# Substitutions in a minibinder against a bacterial MmcQ/YjbR protein

The target is a predicted DNA-binding protein of the bacterial MmcQ/YjbR family.

Target sequence: MDYKALEGLLLGKKGAVLEYPFGPDAAVFKVAGKMFALVAWQEEPLRITLKSDPGEADELRRIFSAIQPGYYMNKNHWNTVTLDGSVPQELLLTMIEASYRLVVKGLRKAEREALG

Starting binder sequence: SFERELAVIAEALAERFLDKYAPGASPEERDRALDYFDANLEKYYREFMAELARKEGASSRSEAVAYLR

Predicted complex (target, then binder):
Amino acid sequence: MDYKALEGLLLGKKGAVLEYPFGPDAAVFKVAGKMFALVAWQEEPLRITLKSDPGEADELRRIFSAIQPGYYMNKNHWNTVTLDGSVPQELLLTMIEASYRLVVKGLRKAEREALG
Amino acid sequence: SFERELAVIAEALAERFLDKYAPGASPEERDRALDYFDANLEKYYREFMAELARKEGASSRSEAVAYLR
């Protein structure tokens, strides 16, 4: 999957916006001001950092060497996925949805309602 | 790479945060504190970079990394 396709998937999430708070080489995708994905968009292969439940994160890392702890986030709650073809696309889509839902679940009621 | 530089900066800022607001915290308390830090990383990063610019004239991630070393 190339970056343009990945960007489209991420921006397809309701209320998703793209920002570059750490500089132009780190694409940060947010919902209601909270990050749910960070993409190393200039890297080959691409890497994406996603929020996850700690138990699920640990299990995925045991199965897939391309899934590693997020190095610049809390390692218990964030994974970085290298998009080298070894992680099934269906699993990647599931991980993106799960990250988005975890972040939305943590929003205040007013913030969730503003998403519509 | 930006990931390595961001990791160095973020880890240093997280350590400072934990030392100030969660000294002697249990592993569970540290985990919750780090989750709060992660949710506010952009704010702490922006504040640090602004302060570094004022004090040292530094403006890049590589300069910030050098300062933290």

All structures and outcomes here are computed predictions, plausible but untested by experiment.

## D38E

Would you agree that D38E improves on the starting design? The prediction disagrees: it binds worse. Binder Asp38, on helix 2, rests against target Met73 and Asn74 and hydrogen-bonds to the Asn74 backbone. With glutamate, no reliable binding arrangement emerges. The charge is unchanged, so the site probably depends on aspartate's particular reach and shape.

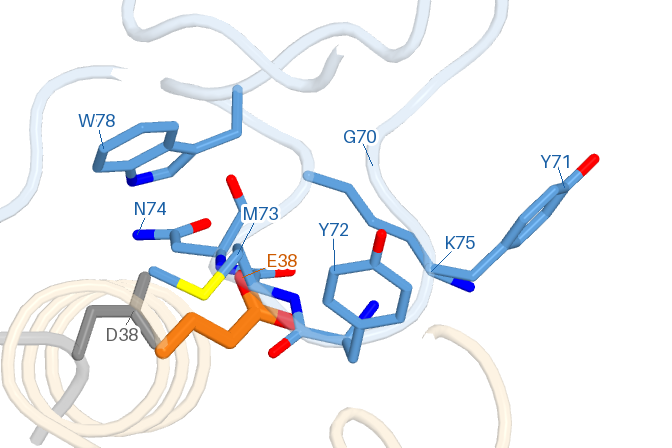
D38E overlaid on the earlier pose, with the old side chain gray, the new one orange and target residues, including Met73 and Asn74, blue. Dashes in these pictures mark polar contacts in a single prediction; some don't hold up in repeat predictions, and the text doesn't count them.

## A39Q

How does A39Q fare against the starting design? It is predicted to fare about equally and is not kept. Ala39 on binder helix 2 only grazes target Lys34, whereas the longer glutamine lies against it. Extra contact with a flexible lysine may be worth little.

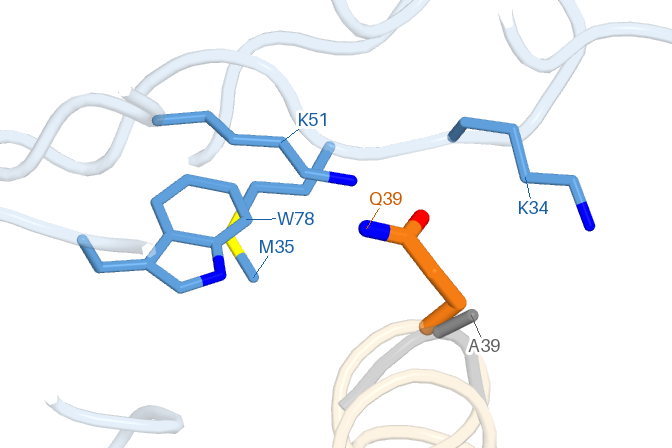
A39Q beside target Lys34, Met35, Lys51 and Trp78.

## K20R+L41I

What's the verdict on K20R+L41I? Unfavorable, with weaker predicted binding. Binder position 20, on helix 1, makes no lasting target contact as lysine or arginine. On helix 2, Leu41 meets target Phe22, while isoleucine meets target Met73 instead. Isoleucine branches nearer the backbone and may reach the ring less well, though this pair does not isolate its effect.

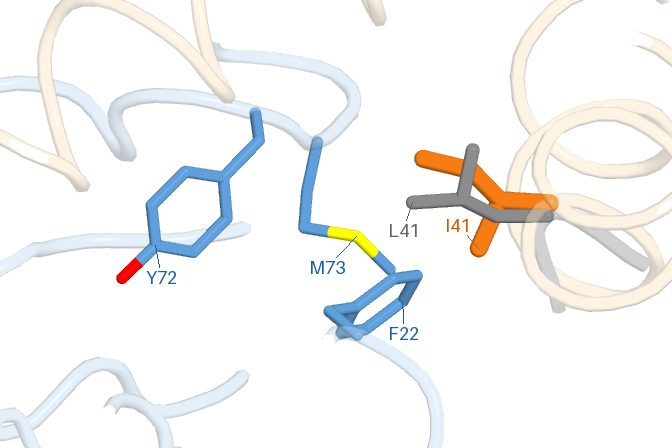
L41I with target Phe22, Tyr72 and Met73.

## R61A

Is the R61A design a poorer binder than the start? No, it is modelled as equivalent, and the start stays in place. Arg61 on binder helix 3 forms a salt bridge with target Asp25 and a hydrogen bond to the target's Phe22 backbone. Alanine gives these up, while binder Phe2 trades target Ala40 for Phe22. Arginine's polar bonds may barely repay the cost of shedding water.

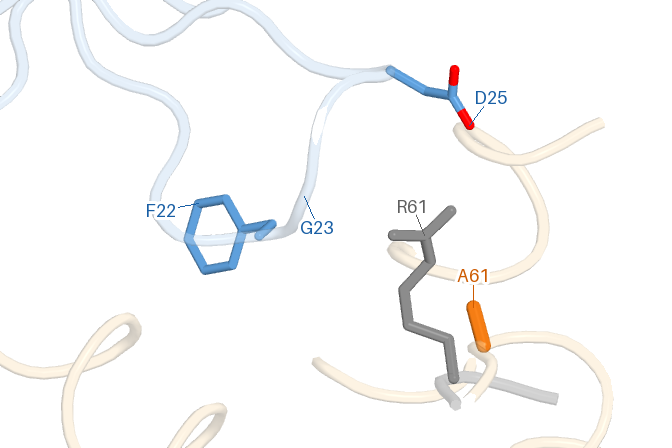
R61A near target Phe22, Gly23 and Asp25.

## L41I+R46Q

Suppose someone says L41I+R46Q beats the starting design. Should you agree? No, it is expected to bind worse. Binder position 46, on helix 2, goes from no stable contact to brushing target Pro21, and binder Ile41 again leaves target Phe22 for Met73. Both weaker designs containing L41I share this shift, which suggests that leucine's contact with the ring matters.

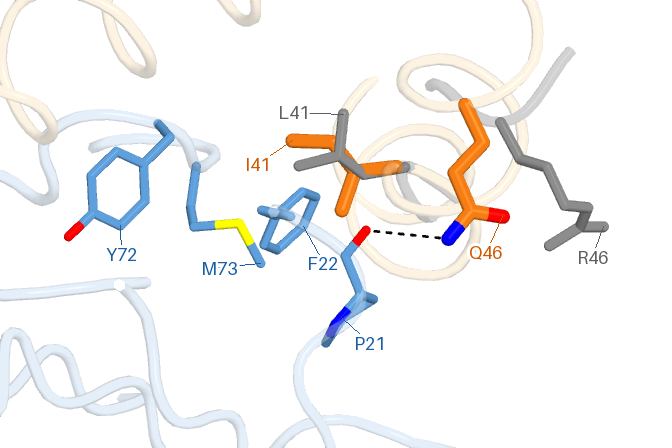
L41I+R46Q with target Pro21, Phe22, Tyr72 and Met73.

## A39Q+R61Y

How would you describe A39Q+R61Y next to the start? It fares worse in the prediction. Binder Gln39 again leans on target Lys34, while Tyr61 loses arginine's bonds to target Phe22 and Asp25 and finds no steady partner. Since A39Q and R61A were each neutral, suspicion falls on the bulky tyrosine, but the contacts do not explain the loss.

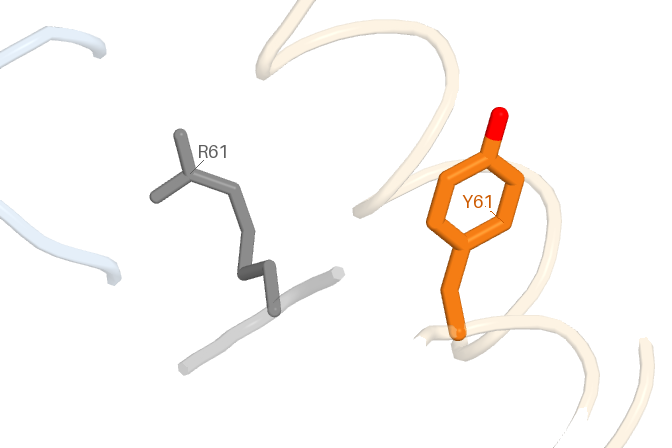
R61Y with the old binder superimposed on the new pose and no target residue near enough to draw.

## F2I

Where does F2I leave binding? About unchanged in the prediction, so it is not adopted. Phe2 on binder helix 1 covers target Asp25, Ala26, Leu38 and Ala40. Isoleucine retains only Asp25 and Ala40, and binder Asp31 loses its hydrogen bonds to target Asn74 and Asn76. A smaller hydrophobic group seems adequate, though it is unclear why the lost bonds cost so little.

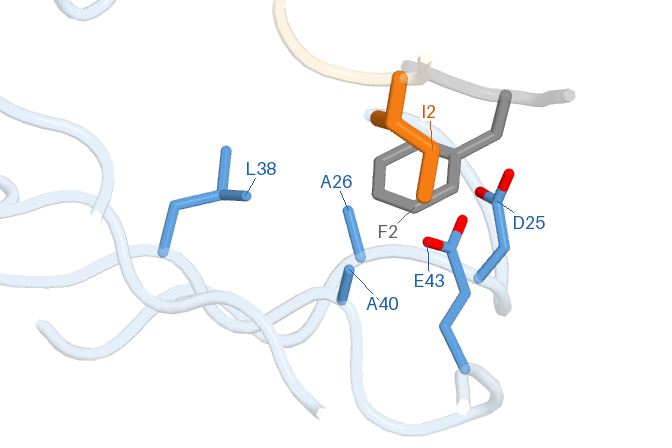
F2I among target Asp25, Ala26, Leu38 and Ala40.

## D31N+D38V

Does D31N+D38V make a poorer binder than the start? Yes, a poorer one is predicted. On binder helix 2, Asp31 hydrogen-bonds to target Asn74, Asn76 and His77, and Asp38 holds the backbone of the same loop. The altered binder cannot be placed with confidence. Valine's side chain cannot hydrogen-bond and asparagine lacks aspartate's charge, so either substitution could contribute.

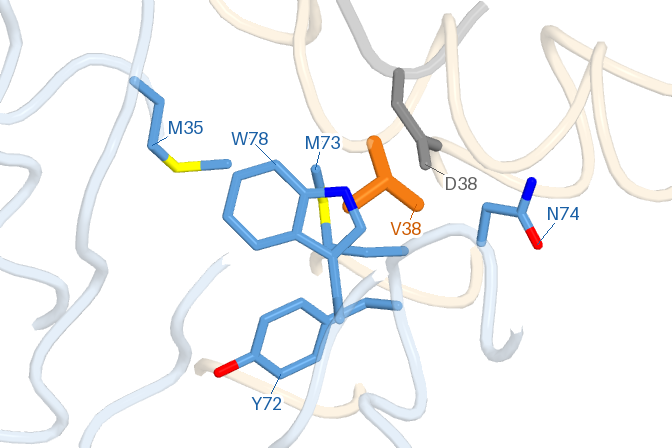
D38V overlaid on the earlier pose, near target Met73, Asn74 and Trp78.

## D38S

Agree or disagree that D38S binds better than the start? Disagree, as computed binding is worse. Where binder Asp38 fitted against target Met73 and Asn74, serine leaves the complex without a dependable geometry. Serine can hydrogen-bond, but it is uncharged and perhaps too short, just as glutamate may be too long.

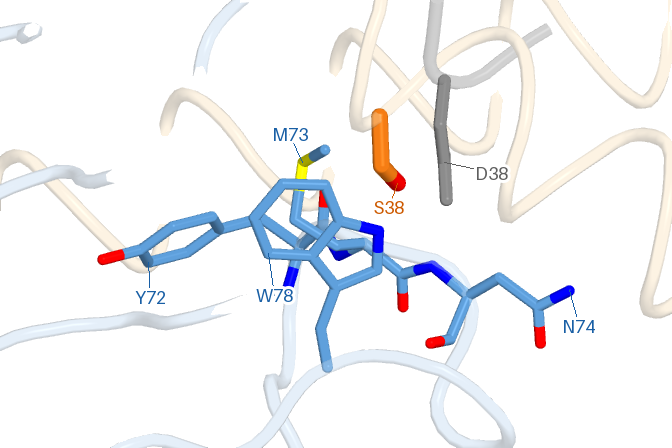
D38S overlaid on the earlier pose, beside target Tyr72, Met73, Asn74 and Trp78.

## L6W+E42L

How does L6W+E42L compare with the start? It is predicted to fare worse. Leu6 on binder helix 1 touches target Phe22 and Tyr72. Glu42 on helix 2 lies against target Pro21 and Phe22 and pairs with Lys30, despite the like charge of nearby Glu19. No convincing complex results after the substitutions. Tryptophan may crowd the rings and leucine cannot form the salt bridge, but these effects cannot be separated.

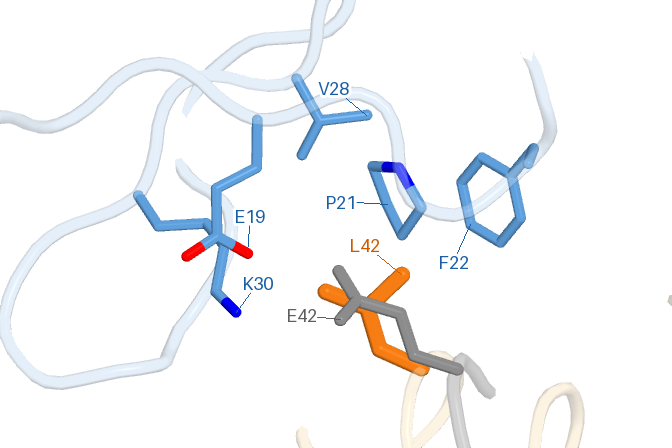
E42L with target Glu19, Pro21, Phe22 and Lys30.

## E11L

What's the verdict on E11L? Neutral: predicted binding is about the same, and the start remains the best design so far. Glu11 on binder helix 1 only skims target Tyr71, and leucine makes no persistent contact. A hydrophobic group here apparently has nothing to bury itself against.

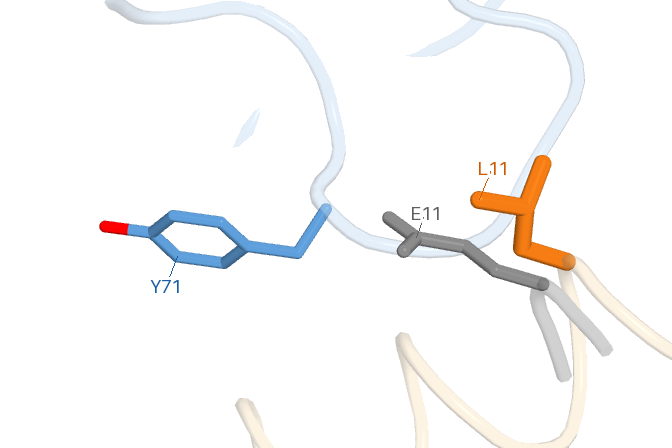
E11L near target Tyr71.

## A10Y+A39Q

Is A10Y+A39Q a poorer binder than the start? No, it is predicted to bind far better, and both substitutions are carried forward. Ala10 on binder helix 1 touches only target Tyr72. Tyrosine keeps that contact, extends to Met73 and hydrogen-bonds to the Asn74 backbone, although binder Asp31 loses its own backbone bond to Asn74.

Binder Gln39 hardly reaches target Lys34 and was neutral alone, so Tyr10 probably supplies the gain. A ring tipped with a hydroxyl suits a loop that offers both nonpolar side chains and accessible backbone.

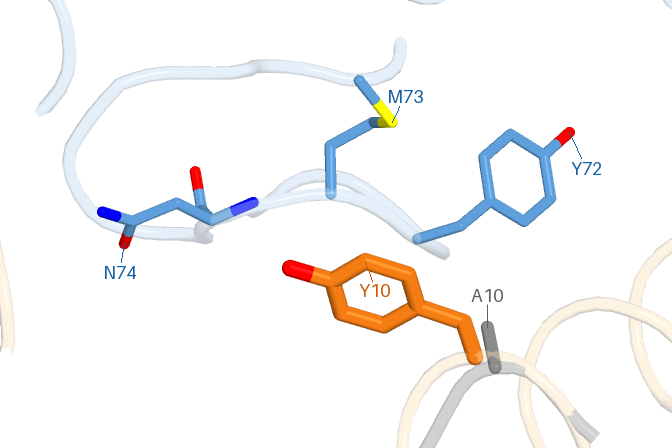
A10Y with target Tyr72, Met73 and Asn74.

## Y10R+L41F

Would you agree that Y10R+L41F improves on the A10Y+A39Q design? The prediction says otherwise: it binds worse. Binder Arg10 still lies along target Tyr72 and Met73 but lacks the Asn74 bond, while binder Phe41 keeps leucine's contact with target Phe22.

Elsewhere, binder Phe2 gains target Leu38 and binder Asn40 hydrogen-bonds to target Lys34. Binder Glu3 loses its packing against target Arg47 and its proximity to Glu43. The missing Asn74 bond is a plausible cause, but neither substitution is tested alone.

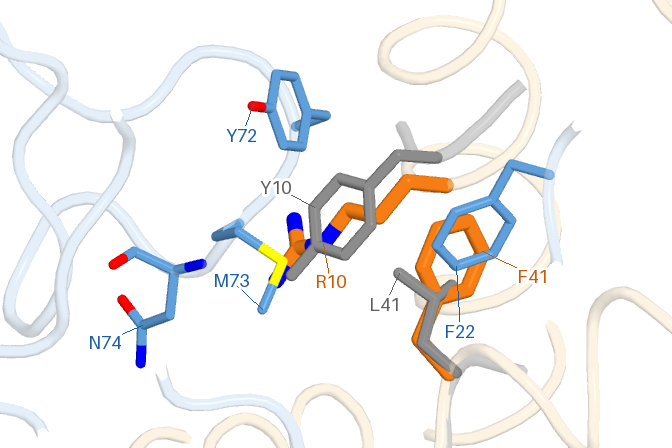
Y10R+L41F with target Phe22, Tyr72, Met73 and Asn74.

## R61M

How does R61M fare against the best design so far? It fares better in the prediction and joins A10Y+A39Q. Binder position 61 exchanges arginine's bonds with target Asp25 and the Phe22 backbone for methionine's packing against Phe22. In the earlier designs, neither alanine nor tyrosine held on to the target, so a flexible, nonpolar chain of this length may be what fits.

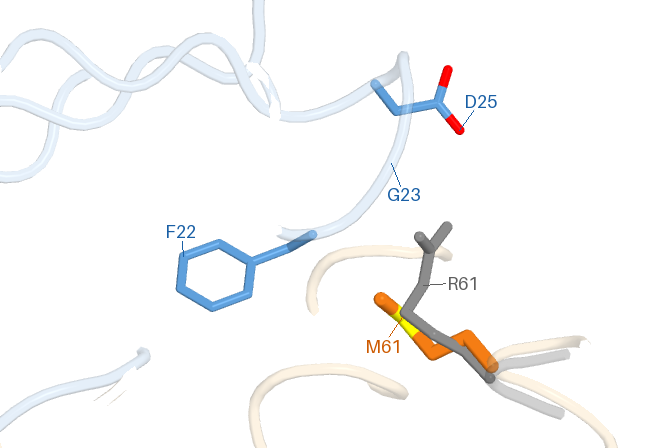
R61M beside target Phe22, Gly23 and Asp25.

## A7E

What's the verdict on adding A7E to A10Y+A39Q+R61M? Unfavorable, with weaker modelled binding. Ala7 on binder helix 1 lightly touches target Tyr71 and Tyr72, whereas glutamate presses against Tyr71. The closer contact may not offset the cost of partly burying a charge.

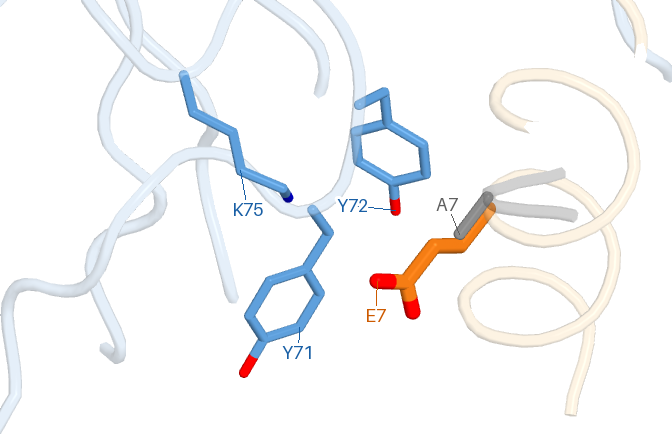
A7E with target Tyr71, Tyr72 and Lys75.

## E11D

Does E11D give a poorer binder than the best design so far? No, an equivalent one is expected, and Glu11 stays. That binder residue now just brushes target Lys75, and the shorter aspartate has no regular partner. As with E11L, the position appears to contribute little.

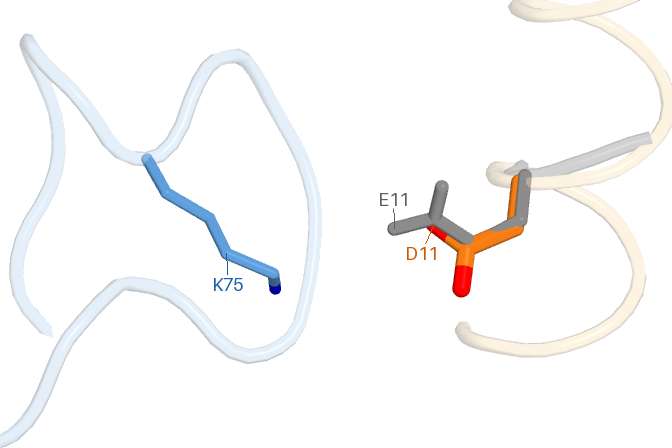
E11D near target Lys75.

## F2N

Would you accept the claim that F2N beats the best design so far? You should not, as it is predicted to bind worse. Binder Phe2 sits against target Asp25, Ala26 and Ala40. Asparagine touches and hydrogen-bonds to Asp25 but leaves the alanines, while binder Glu3 gains a hydrogen bond to target Tyr72. Because isoleucine was tolerated, the likely problem is lost hydrophobic contact.

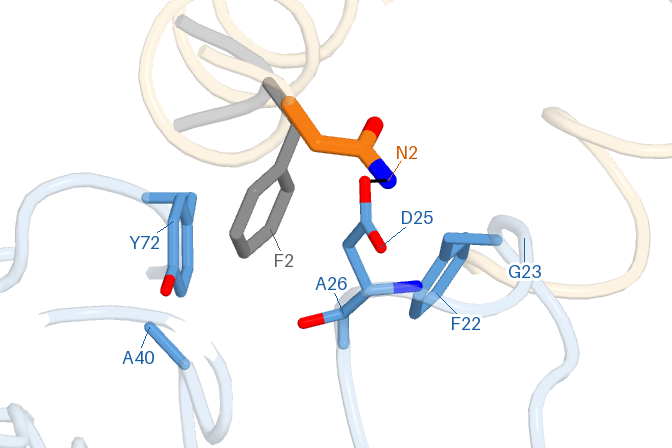
F2N with target Asp25, Ala26, Ala40 and Tyr72.

## What this target wants from a binder

The best design overall is A10Y+A39Q+R61M, which has a confidently modelled interface and is predicted to bind far better than the start.

Final binder sequence: SFERELAVIYEALAERFLDKYAPGASPEERDRALDYFDQNLEKYYREFMAELARKEGASSMSEAVAYLR

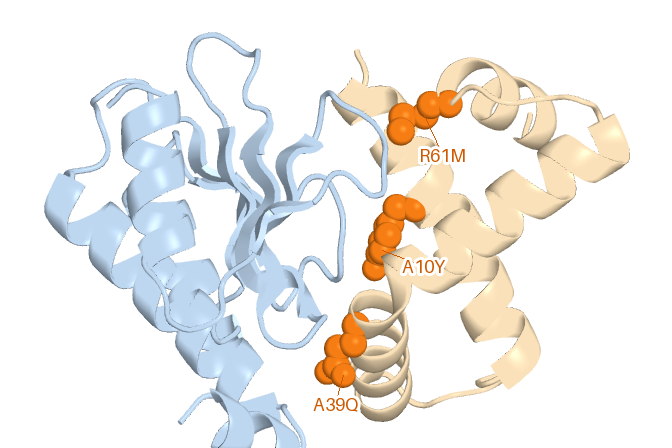
The final complex, with the target pale blue, the binder pale orange and the side chains from A10Y+A39Q+R61M as orange spheres.

Along the target loop from Tyr71 to His77, the predictions favor packing combined with well-placed hydrogen bonds. Binder Tyr10 and Asp38 both reach the target's Asn74 backbone, with binder Asp31 bonding alongside. Around target Phe22, they favor nonpolar surface, supplied by binder Leu6, Leu41, Tyr45 and Met61. Binder position 2 also suits a hydrophobic side chain. Binder Glu3, Asp35 and Glu42 form salt bridges with target Arg47, Lys51 and Lys30 respectively, though their individual worth is untested.

The predictions argue against lengthening or shortening binder Asp38, and against asparagine at position 2 or glutamate at 7. Paired substitutions cast less certain doubt on Ile41, Tyr61, Arg10 and Trp6 with Leu42. Binder positions 11 and 39 seem largely indifferent to the substitutions tried.